# Substitutions in a minibinder against holo-[acyl-carrier-protein] synthase

The target is holo-[acyl-carrier-protein] synthase from unclassified Candidatus Omnitrophota.

Target sequence: MVIGVGVDIVKVVRVKKIVEEWGDVFLNRIFSKEELDSFYRGKIYYQQIAGRFAAKEAIMKAIPQRYGIWFKDIIILHHPDGAPYCKFTKDIEIEIFISITHIEEYAIACVVAQKGS

Starting binder sequence: ETKTKTYYKPTPFYLKNLNQTLYLDVKIVETTDDDGEEVEVTASGTYEDSNGKIHELTASAIETDDDNVKRKSEADVSLDGKELKRKVFELQ

In silico complex, binder last:
């Protein structure tokens, strides 16, 4: 049963400014080491950060607040084909489906949350 | 004065537990005026549960990029016309 849907949009240049100003203070508040190690350095670095940040916000919007899920409870990685997926650091029976899109200067995340059996 | 760009992005989700593809109709509207830029994303769709009942989903989020306005990620989410509580996110 679908229990929620979430969308979020983030301007990439705003994320770049925050990372340039706050650096690891920001990154370590939002991402696990596993996620940080998975980012490609180079031209798409800030696009990747913005996309996963938007996805985490969309996930938190899609899940009932009673689960107490926050940024570091969510780990977003990519399959070899490039598709994003989510795992939680907590034991919760929610399946998350993620779409991350970049259009113009924005990262957009769409999330469907389904309660598992 | 006011300029608007609209983008459409149908987004499929394969719900394996229901053996069904949910399509979200995603609409992105960028509005630019003298004061700045605002972009709104809305998503809507339906799915059929295991009992054959059709459910409606909606979600929206707004990003404002005004030099004098703190970023605020507002969202409305609805399931079967019932609004769900949302966490508002602000970057500093």
């Amino acid at each position: 049963m679908v229990i929620g849907v979430g969308v979020d949009i983030v301007k990439v240049v705003r994320v770049k400014k925050i990372v340039e100003e706050w650096g690891d203070v920001f990154l370590n508040r939002i991402f696990s080491k596993e996620e940080l190690d998975s980012f490609y350095r180079g031209k798409i670095y800030y696009q990747q950060i913005a996309g996963r940040f938007a996805a985490k916000e969309a996930i938190m919007k899609a899940i009932p607040q009673r689960y107490g899920i926050w940024f570091k409870d969510i780990i977003i990685l990519h399959h070899p084909d490039g598709a994003p997926y989510c795992k939680f650091t907590k034991d919760i029976e929610i399946e998350i489906f993620i779409s991350i899109t970049h259009i113009e200067e924005y990262a957009i995340a769409c999330v469907v949350a389904q309660k598992g059996s | 004065e006011t300029k608007t760009k609209t983008y459409y992005k149908p987004t499929p989700f394969y719900l394996k537990n229901l053996n069904q593809t949910l399509y979200l109709d995603v609409k992105i509207v960028e509005t630019t005026d003298d004061d700045g830029e605002e972009v709104e994303v809305t998503a809507s769709g339906t799915y059929e549960d295991s009992n054959g009942k059709i459910h409606e989903l909606t979600a929206s989020a707004i990003e404002t990029d005004d030099d004098n306005v703190k970023r605020k990620s507002e969202a409305d989410v609805s399931l079967d016309g019932k609004e769900l509580k949302r966490k508002v996110f602000e970057l500093q």

All structures and effects on binding described here come from computational prediction, not laboratory measurement.

## Step 1: L15D, E30Y, R71G

Each step modifies the reference, the best design so far, which is initially the starting binder. Its Leu15 rests on target Phe97, Glu30 grazes target Tyr106, and Arg71 forms salt bridges with target Asp8 and Glu57.

Relative to the reference, the variant is predicted to bind far worse and is discarded. No reliable pose emerges. Placing a charge against an aromatic ring and putting a flexible glycine in a strand are both plausible causes.

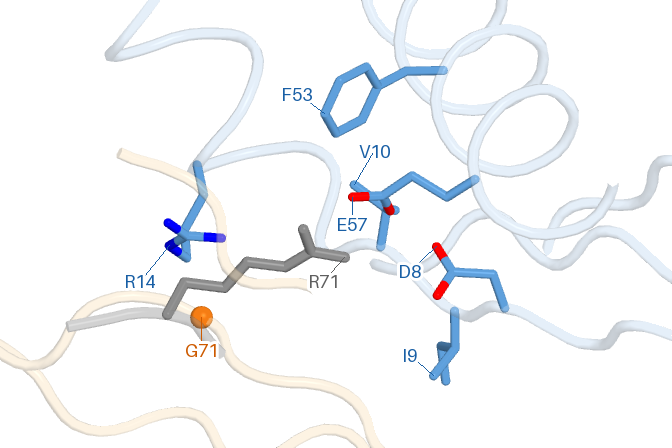
R71G is shown near target Asp8, Arg14 and Glu57, with the old side chain gray, the new residue orange and target residues blue. Here and below, any dashes link polar atoms that lie close in one sampled model; the text goes by what most predictions agree on, which may be fewer bonds.

## Step 2: A61E, A75I, L91I

Binder Ala61 touches target Val7, Ala75 touches target Lys61, and Leu91 sits among target Arg14, Ile18, Phe26 and Phe53.

Calculations indicate that these substitutions strongly disfavor complex formation, and the reference stands. Binder Glu61 pairs with target Lys61 but approaches target Asp8, while Ile91 retains only the phenylalanines. Charge repulsion and reduced packing may outweigh the new salt bridge.

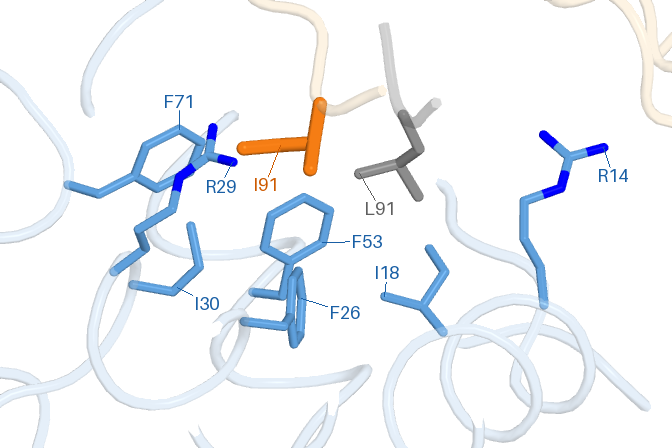
L91I is shown with target Arg14, Ile18, Phe26 and Phe53.

## Step 3: L24Y, A75I, L79R

Binder Leu24 brushes target Val5 and Val112, Ala75 meets target Lys61, and Leu79 lightly touches target Val2 and Ile3.

The set is predicted to impair binding severely and is dropped. The binder cannot be placed with confidence, so crowding by the larger side chains is only a conjecture.

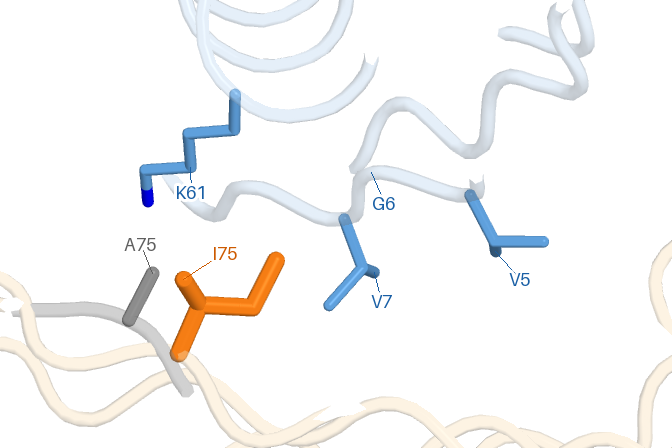
A75I is shown with target Val5, Gly6, Val7 and Lys61.

## Step 4: K16A, E63Q, F89V

Binder Lys16 and Glu63 form salt bridges with target Glu95 and Arg14, respectively. Binder Phe89 lies against target Glu57, Met60, Lys61 and Trp70.

Predicted binding is worse than for the reference, which is retained. Both salt bridges vanish, and the smaller binder Val89 scarcely reaches target Glu57. Any of these losses could contribute.

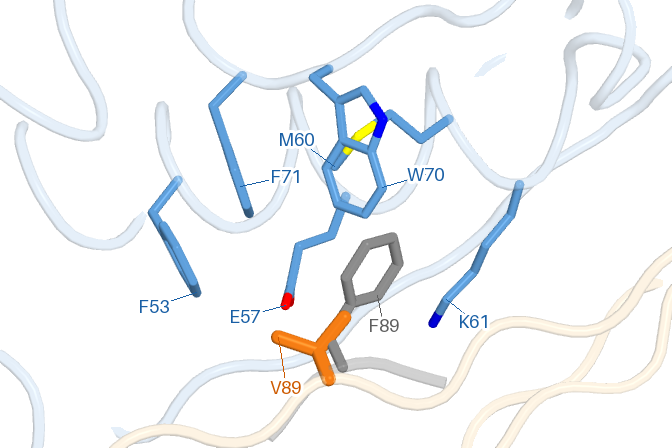
F89V is shown with target Glu57, Met60, Lys61 and Trp70.

## Step 5: E37R, R71N, F89R

Binder Glu37 pairs with target Lys11, Arg71 pairs with target Asp8 and Glu57, and Phe89 covers target Met60 and Trp70.

The combination is computed to be roughly neutral toward complex formation and is not adopted. Binder Arg37 pairs with target Glu105, though near target Lys11, while Asn71 and Arg89 contact little or nothing. The contacts do not explain why such losses are tolerated.

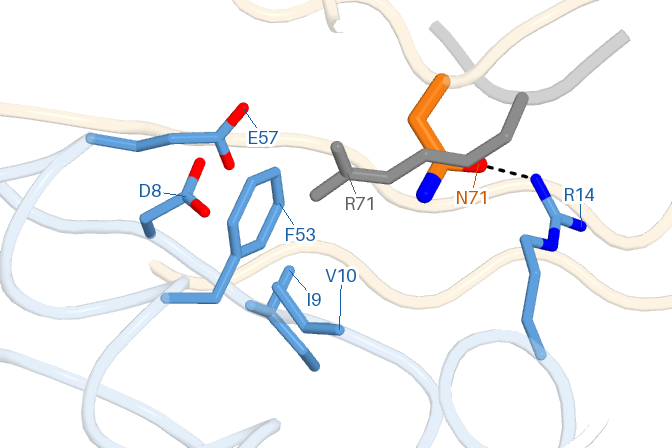
R71N is shown with target Asp8, Ile9, Arg14 and Glu57.

## Step 6: R71M, R86M

Besides its salt bridges, binder Arg71 hydrogen-bonds to the backbone of target Ile9. Binder Arg86 does likewise with target Lys61.

The pair is expected to impair binding and is discarded. Binder Met71 finds target Val10, Ile18 and Phe53, but Met86 makes no lasting contact. The added nonpolar packing apparently fails to replace the polar interactions.

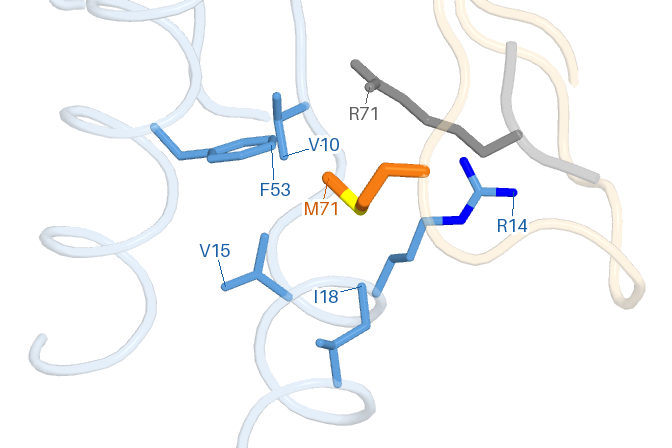
R71M is shown near target Val10, Ile18 and Phe53, with the old binder superposed on the new pose.

## Step 7: D65Y, K85H

Binder Asp65 forms salt bridges with target Lys11 and Arg14, and Lys85 skims target Gln65.

Relative to the reference, the variant is predicted to bind far worse and is set aside. Binder Tyr65 lies against both basic residues, and His85 bonds to the backbone of target Lys61. Removing a negative charge from beside this basic patch is a likely cost.

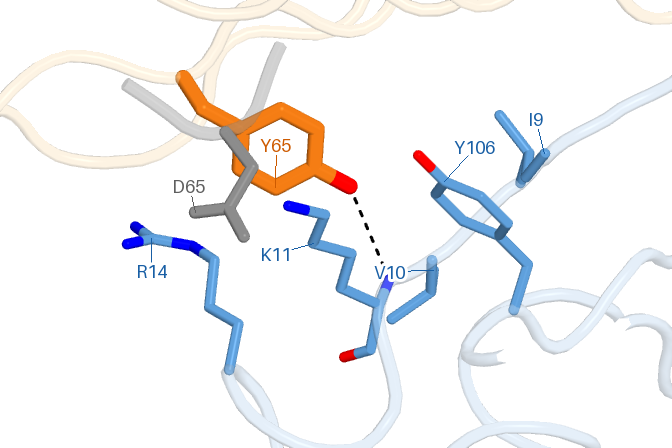
D65Y is shown with target Lys11 and Arg14.

## Step 8: F13I, V39I, L79I

Binder Phe13 covers target Phe97, Ile98, Ser99, Cys110 and Val112. Binder Val39 meets target Ile9 and Tyr106, and Leu79 grazes target Val2 and Ile3.

Calculations indicate that the substitutions favor complex formation, and the variant becomes the reference. Binder Ile13 keeps most of the ring's partners, Ile39 keeps those of valine, and Ile79 settles on target Ile3. Isoleucine suits β-strands and may fit these surfaces more closely.

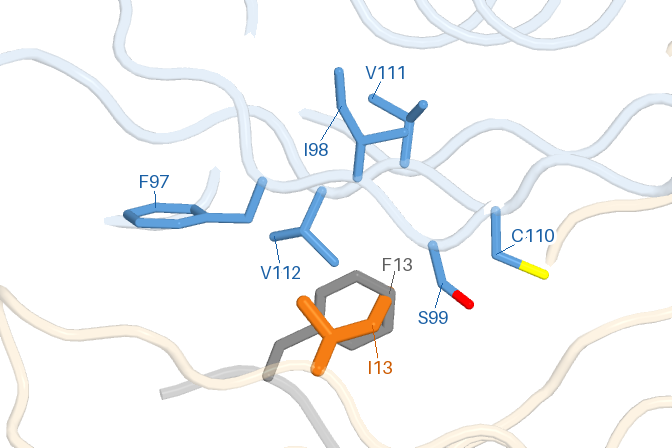
F13I is shown with target Phe97, Ser99, Cys110 and Val112.

## Step 9: Y14L, L15I, E37Y

Binder Tyr14 brushes target Phe97, Leu15 rests on target Phe97 and Val112, and Glu37 pairs with target Lys11.

The set is predicted to impair binding and is not kept. Binder Ile15 loses target Val112, and Tyr37 touches target Lys11 without a salt bridge. Either change could account for the decline.

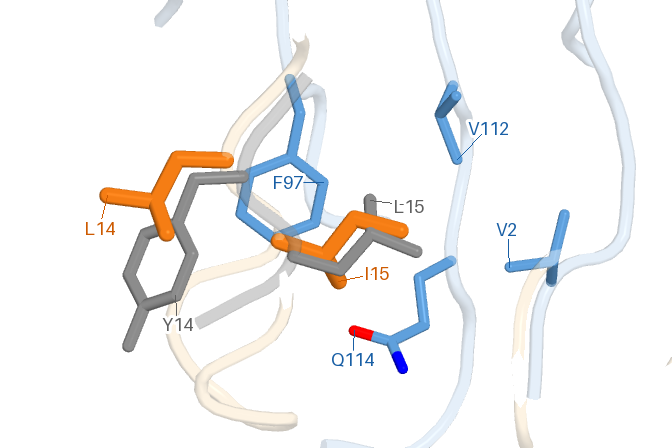
L15I and Y14L are shown with target Phe97, Val112 and Gln114.

## Step 10: L15I, I79F, R86H

Binder Leu15 contacts target Phe97 and Val112, and Ile79 contacts target Ile3. Binder Arg86 now hydrogen-bonds to the target backbone at Ile3, Lys61 and Ala62.

Modelled binding is far worse than for the reference, which stands. Binder Ile15 keeps its partners, but His86 disengages. Binder Phe79 moves onto target Val2 as binder Tyr47 and Leu57 lose interactions there, suggesting that the ring displaces its neighbors.

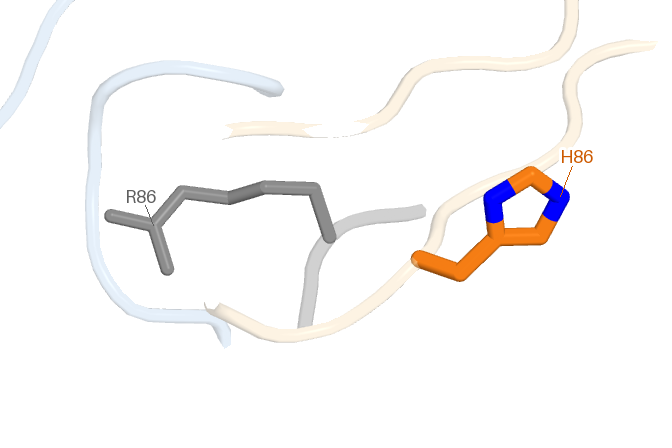
R86H is shown with the old binder superposed on the new pose and no target residue near enough to draw.

## Step 11: T6I, P10R, I79L

Binder Thr6 and Pro10 have no stable target partners, while Ile79 touches target Ile3.

Calculations indicate little effect on complex formation, so the reference is unchanged. Binder Ile6 and Arg10 remain unengaged, and Leu79 meets target Val2 and Ile3, consistent with a conservative exchange.

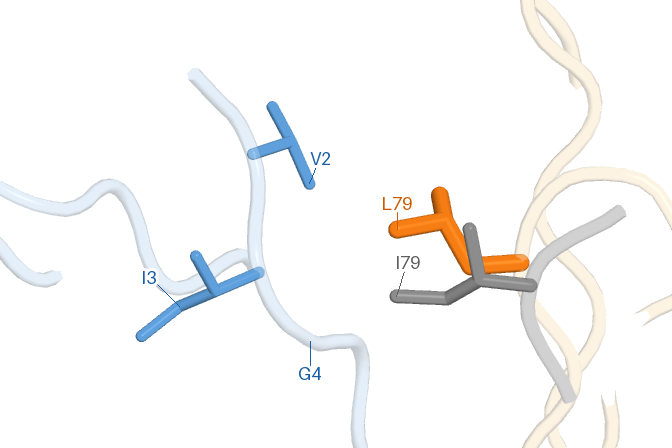
I79L is shown with target Val2, Ile3 and Gly4.

## Step 12: N17D, R86Y, K87E

Binder Asn17 hydrogen-bonds to target Glu95 and Gln114, Arg86 bonds to the target backbone, and Lys87 leans on target Gln65.

The substitutions are expected to impair binding greatly and are dropped. Binder Asp17 faces the like charge of target Glu95, Tyr86 lies along target Lys61 to Pro64 without hydrogen bonds, and Glu87 hardly makes contact. Backbone carbonyls at this target helix end probably prefer basic partners.

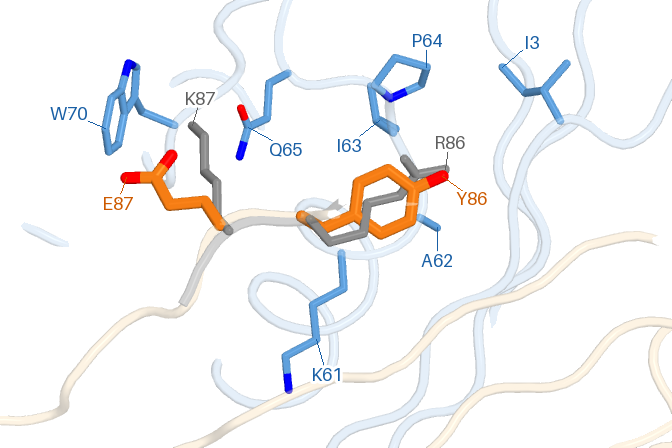
R86Y and K87E are shown with target Lys61, Ala62, Ile63, Pro64 and Gln65.

## Step 13: E30D, V77S, K85S

Binder Glu30 hydrogen-bonds to target Tyr106, Val77 sits on target Val5, and Lys85 skims target Gln65.

Relative to the reference, this variant is predicted to bind better and replaces it. Binder Asp30 keeps the hydrogen bond and adds packing against target Tyr106, despite nearby target Glu105. Binder Ser77 still meets target Val5, and Ser85 is marginal. Elsewhere, binder Lys5 pairs with target Glu105 and Tyr7 reaches target Tyr106, so a closer fit in this region may be responsible.

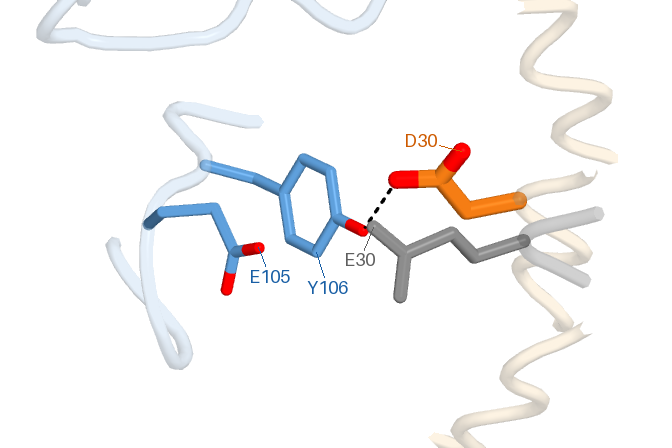
E30D is shown with target Glu105 and Tyr106.

## Step 14: N17E, N68D, F89Y

Binder Asn17 bonds to target Glu95 and Gln114, Asn68 has no steady partner, and Phe89 contacts target Met60, Lys61 and Trp70.

The set is computed to be about neutral toward complex formation and is not adopted. Binder Tyr89 gains a hydrogen bond to target Glu57, perhaps offsetting repulsion between binder Glu17 and target Glu95.

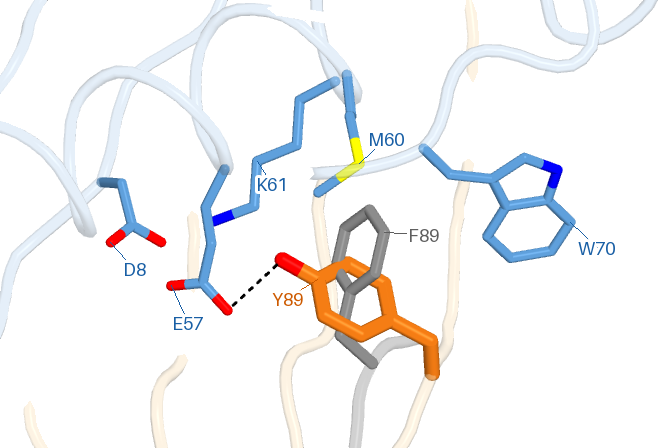
F89Y is shown with target Glu57, Met60, Lys61 and Trp70.

## Step 15: I13F, N68T

Binder Ile13 touches target Phe97, Ser99 and Cys110, while binder Asn68 is unengaged.

The pair is predicted to impair binding and is discarded. Binder Phe13 regains target Ile98 and Val112 and Thr68 stays free, but binder Lys5 and Tyr7 lose contacts along target Glu104 to Tyr106. The bulkier ring may shift the binder's first strand.

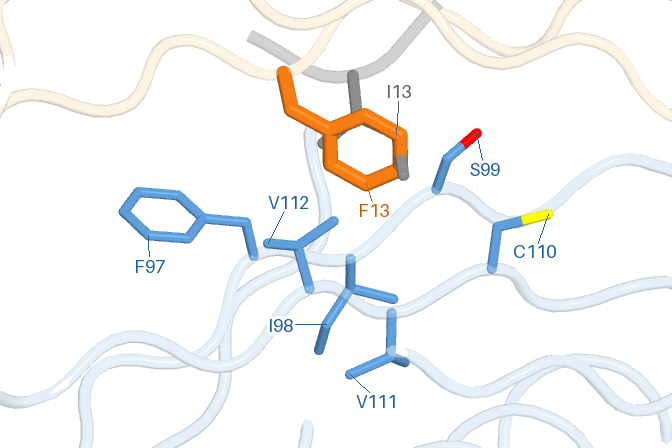
I13F is shown with target Phe97, Ile98, Cys110 and Val112.

## Step 16: E63P, S85T

Binder Glu63 now touches target Ile9 and pairs with target Lys61, close to target Asp8 and Glu57. Binder Ser85 grazes the same lysine.

The variant is expected to bind worse than the reference and is dropped. Binder Pro63 meets target Ile9 and Tyr106, while Thr85 stays peripheral. Proline removes the salt bridge and may distort its strand.

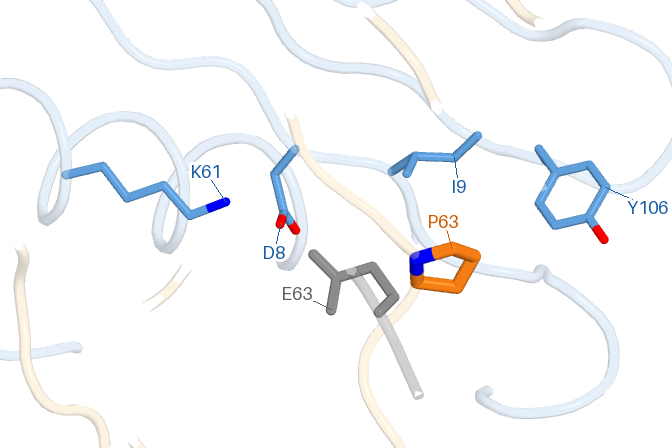
E63P is shown with target Asp8, Ile9, Lys61 and Tyr106.

## Step 17: T11V, K70L

Binder Thr11 rests on target Cys110, and Lys70 only brushes target Arg14.

Calculations indicate that the pair favors complex formation, and both enter the reference. Binder Val11 keeps the cysteine contact, while Leu70 lies against target Trp22 and makes a backbone hydrogen bond to target Arg14. Better nonpolar matching and less positive charge near the arginine may both help.

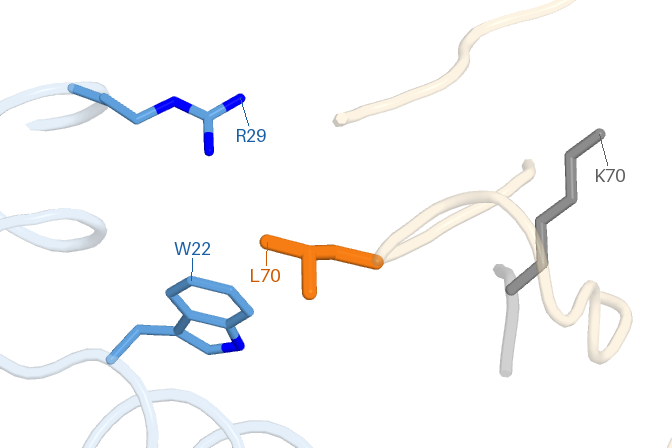
K70L is shown near target Trp22 and Arg29, with the old binder superposed on the new pose.

## Step 18: Y7H, N17D, I79L

Binder Tyr7 contacts target Glu104 and Tyr106, Asn17 bonds to target Glu95 and Gln114, and Ile79 meets target Val2 and Ile3.

These substitutions make little predicted difference to binding and are not kept. Binder His7 preserves the ring contacts, whereas Asp17 and Leu79 loosen theirs, suggesting some tolerance at those positions.

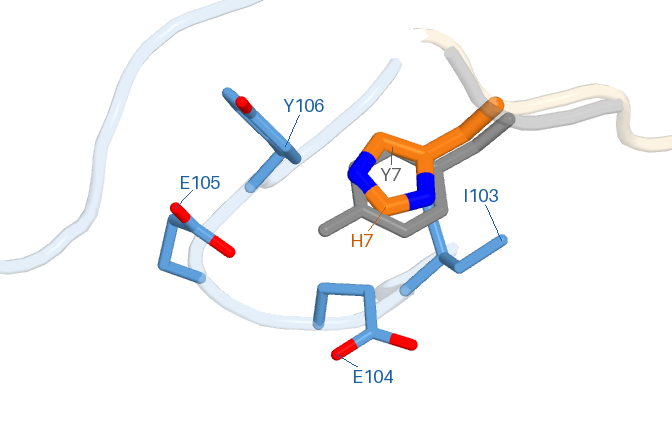
Y7H is shown with target Glu104 and Tyr106.

## Step 19: Y7E, Y47L

Binder Tyr7 lies against target Glu104 and Tyr106, and Tyr47 against target Val2.

Relative to the reference, the variant is predicted to bind worse and is discarded. Binder Leu47 retains its partner, but Glu7 gives up the ring's packing and sits near target Glu104, which probably repels it.

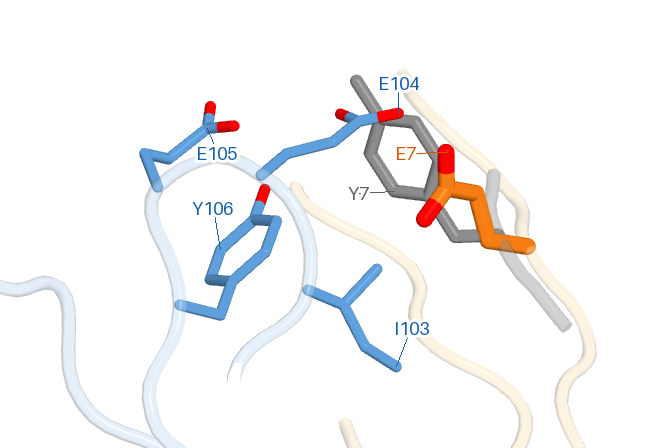
Y7E is shown with target Glu104, Glu105 and Tyr106.

## Final design and target preferences

The best design comes from step 17 and carries T11V, F13I, E30D, V39I, K70L, V77S, L79I and K85S. It is predicted to bind far better than the starting binder, with a confidently modelled interface. Because the substitutions arrive in groups, none can be credited alone.

Final sequence: ETKTKTYYKPVPIYLKNLNQTLYLDVKIVDTTDDDGEEIEVTASGTYEDSNGKIHELTASAIETDDDNVLRKSEADSSIDGKELSRKVFELQ

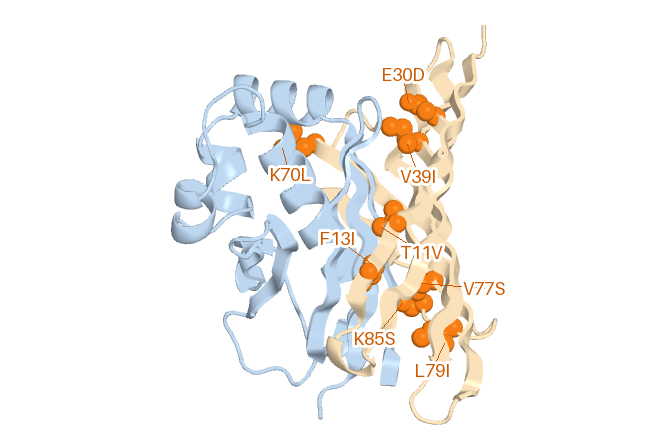
The final complex is shown with the target pale blue, the binder pale orange and side chains that differ from the start as orange spheres.

The predictions favor aliphatic side chains against the target's strands: binder Val11, Ile13 and Leu15 across target Phe97, Cys110 and Val112, binder Ile28 and Ile39 on target Ile9 and Tyr106, and isoleucine or leucine at binder position 79. Against the helices, they favor leucines at binder positions 70 and 91, near target Trp22, Phe26 and Phe53, and accept phenylalanine or tyrosine at position 89.

Around this core, favored designs place acidic binder residues 30, 37 and 65 by target Lys11 and Arg14, and binder Lys5 and a ring at position 7 by target Glu104 to Tyr106. They keep binder positions 86 and 87 basic, near the backbone around target Lys61. They also retain binder Arg71 against target Asp8 and Glu57, although one combination tolerates its loss.

The predictions generally disfavor combinations that remove these polar interactions, put acids at binder positions 7, 15 or 61, add bulk at positions 13, 75 or 79, or introduce glycine or proline into interface strands.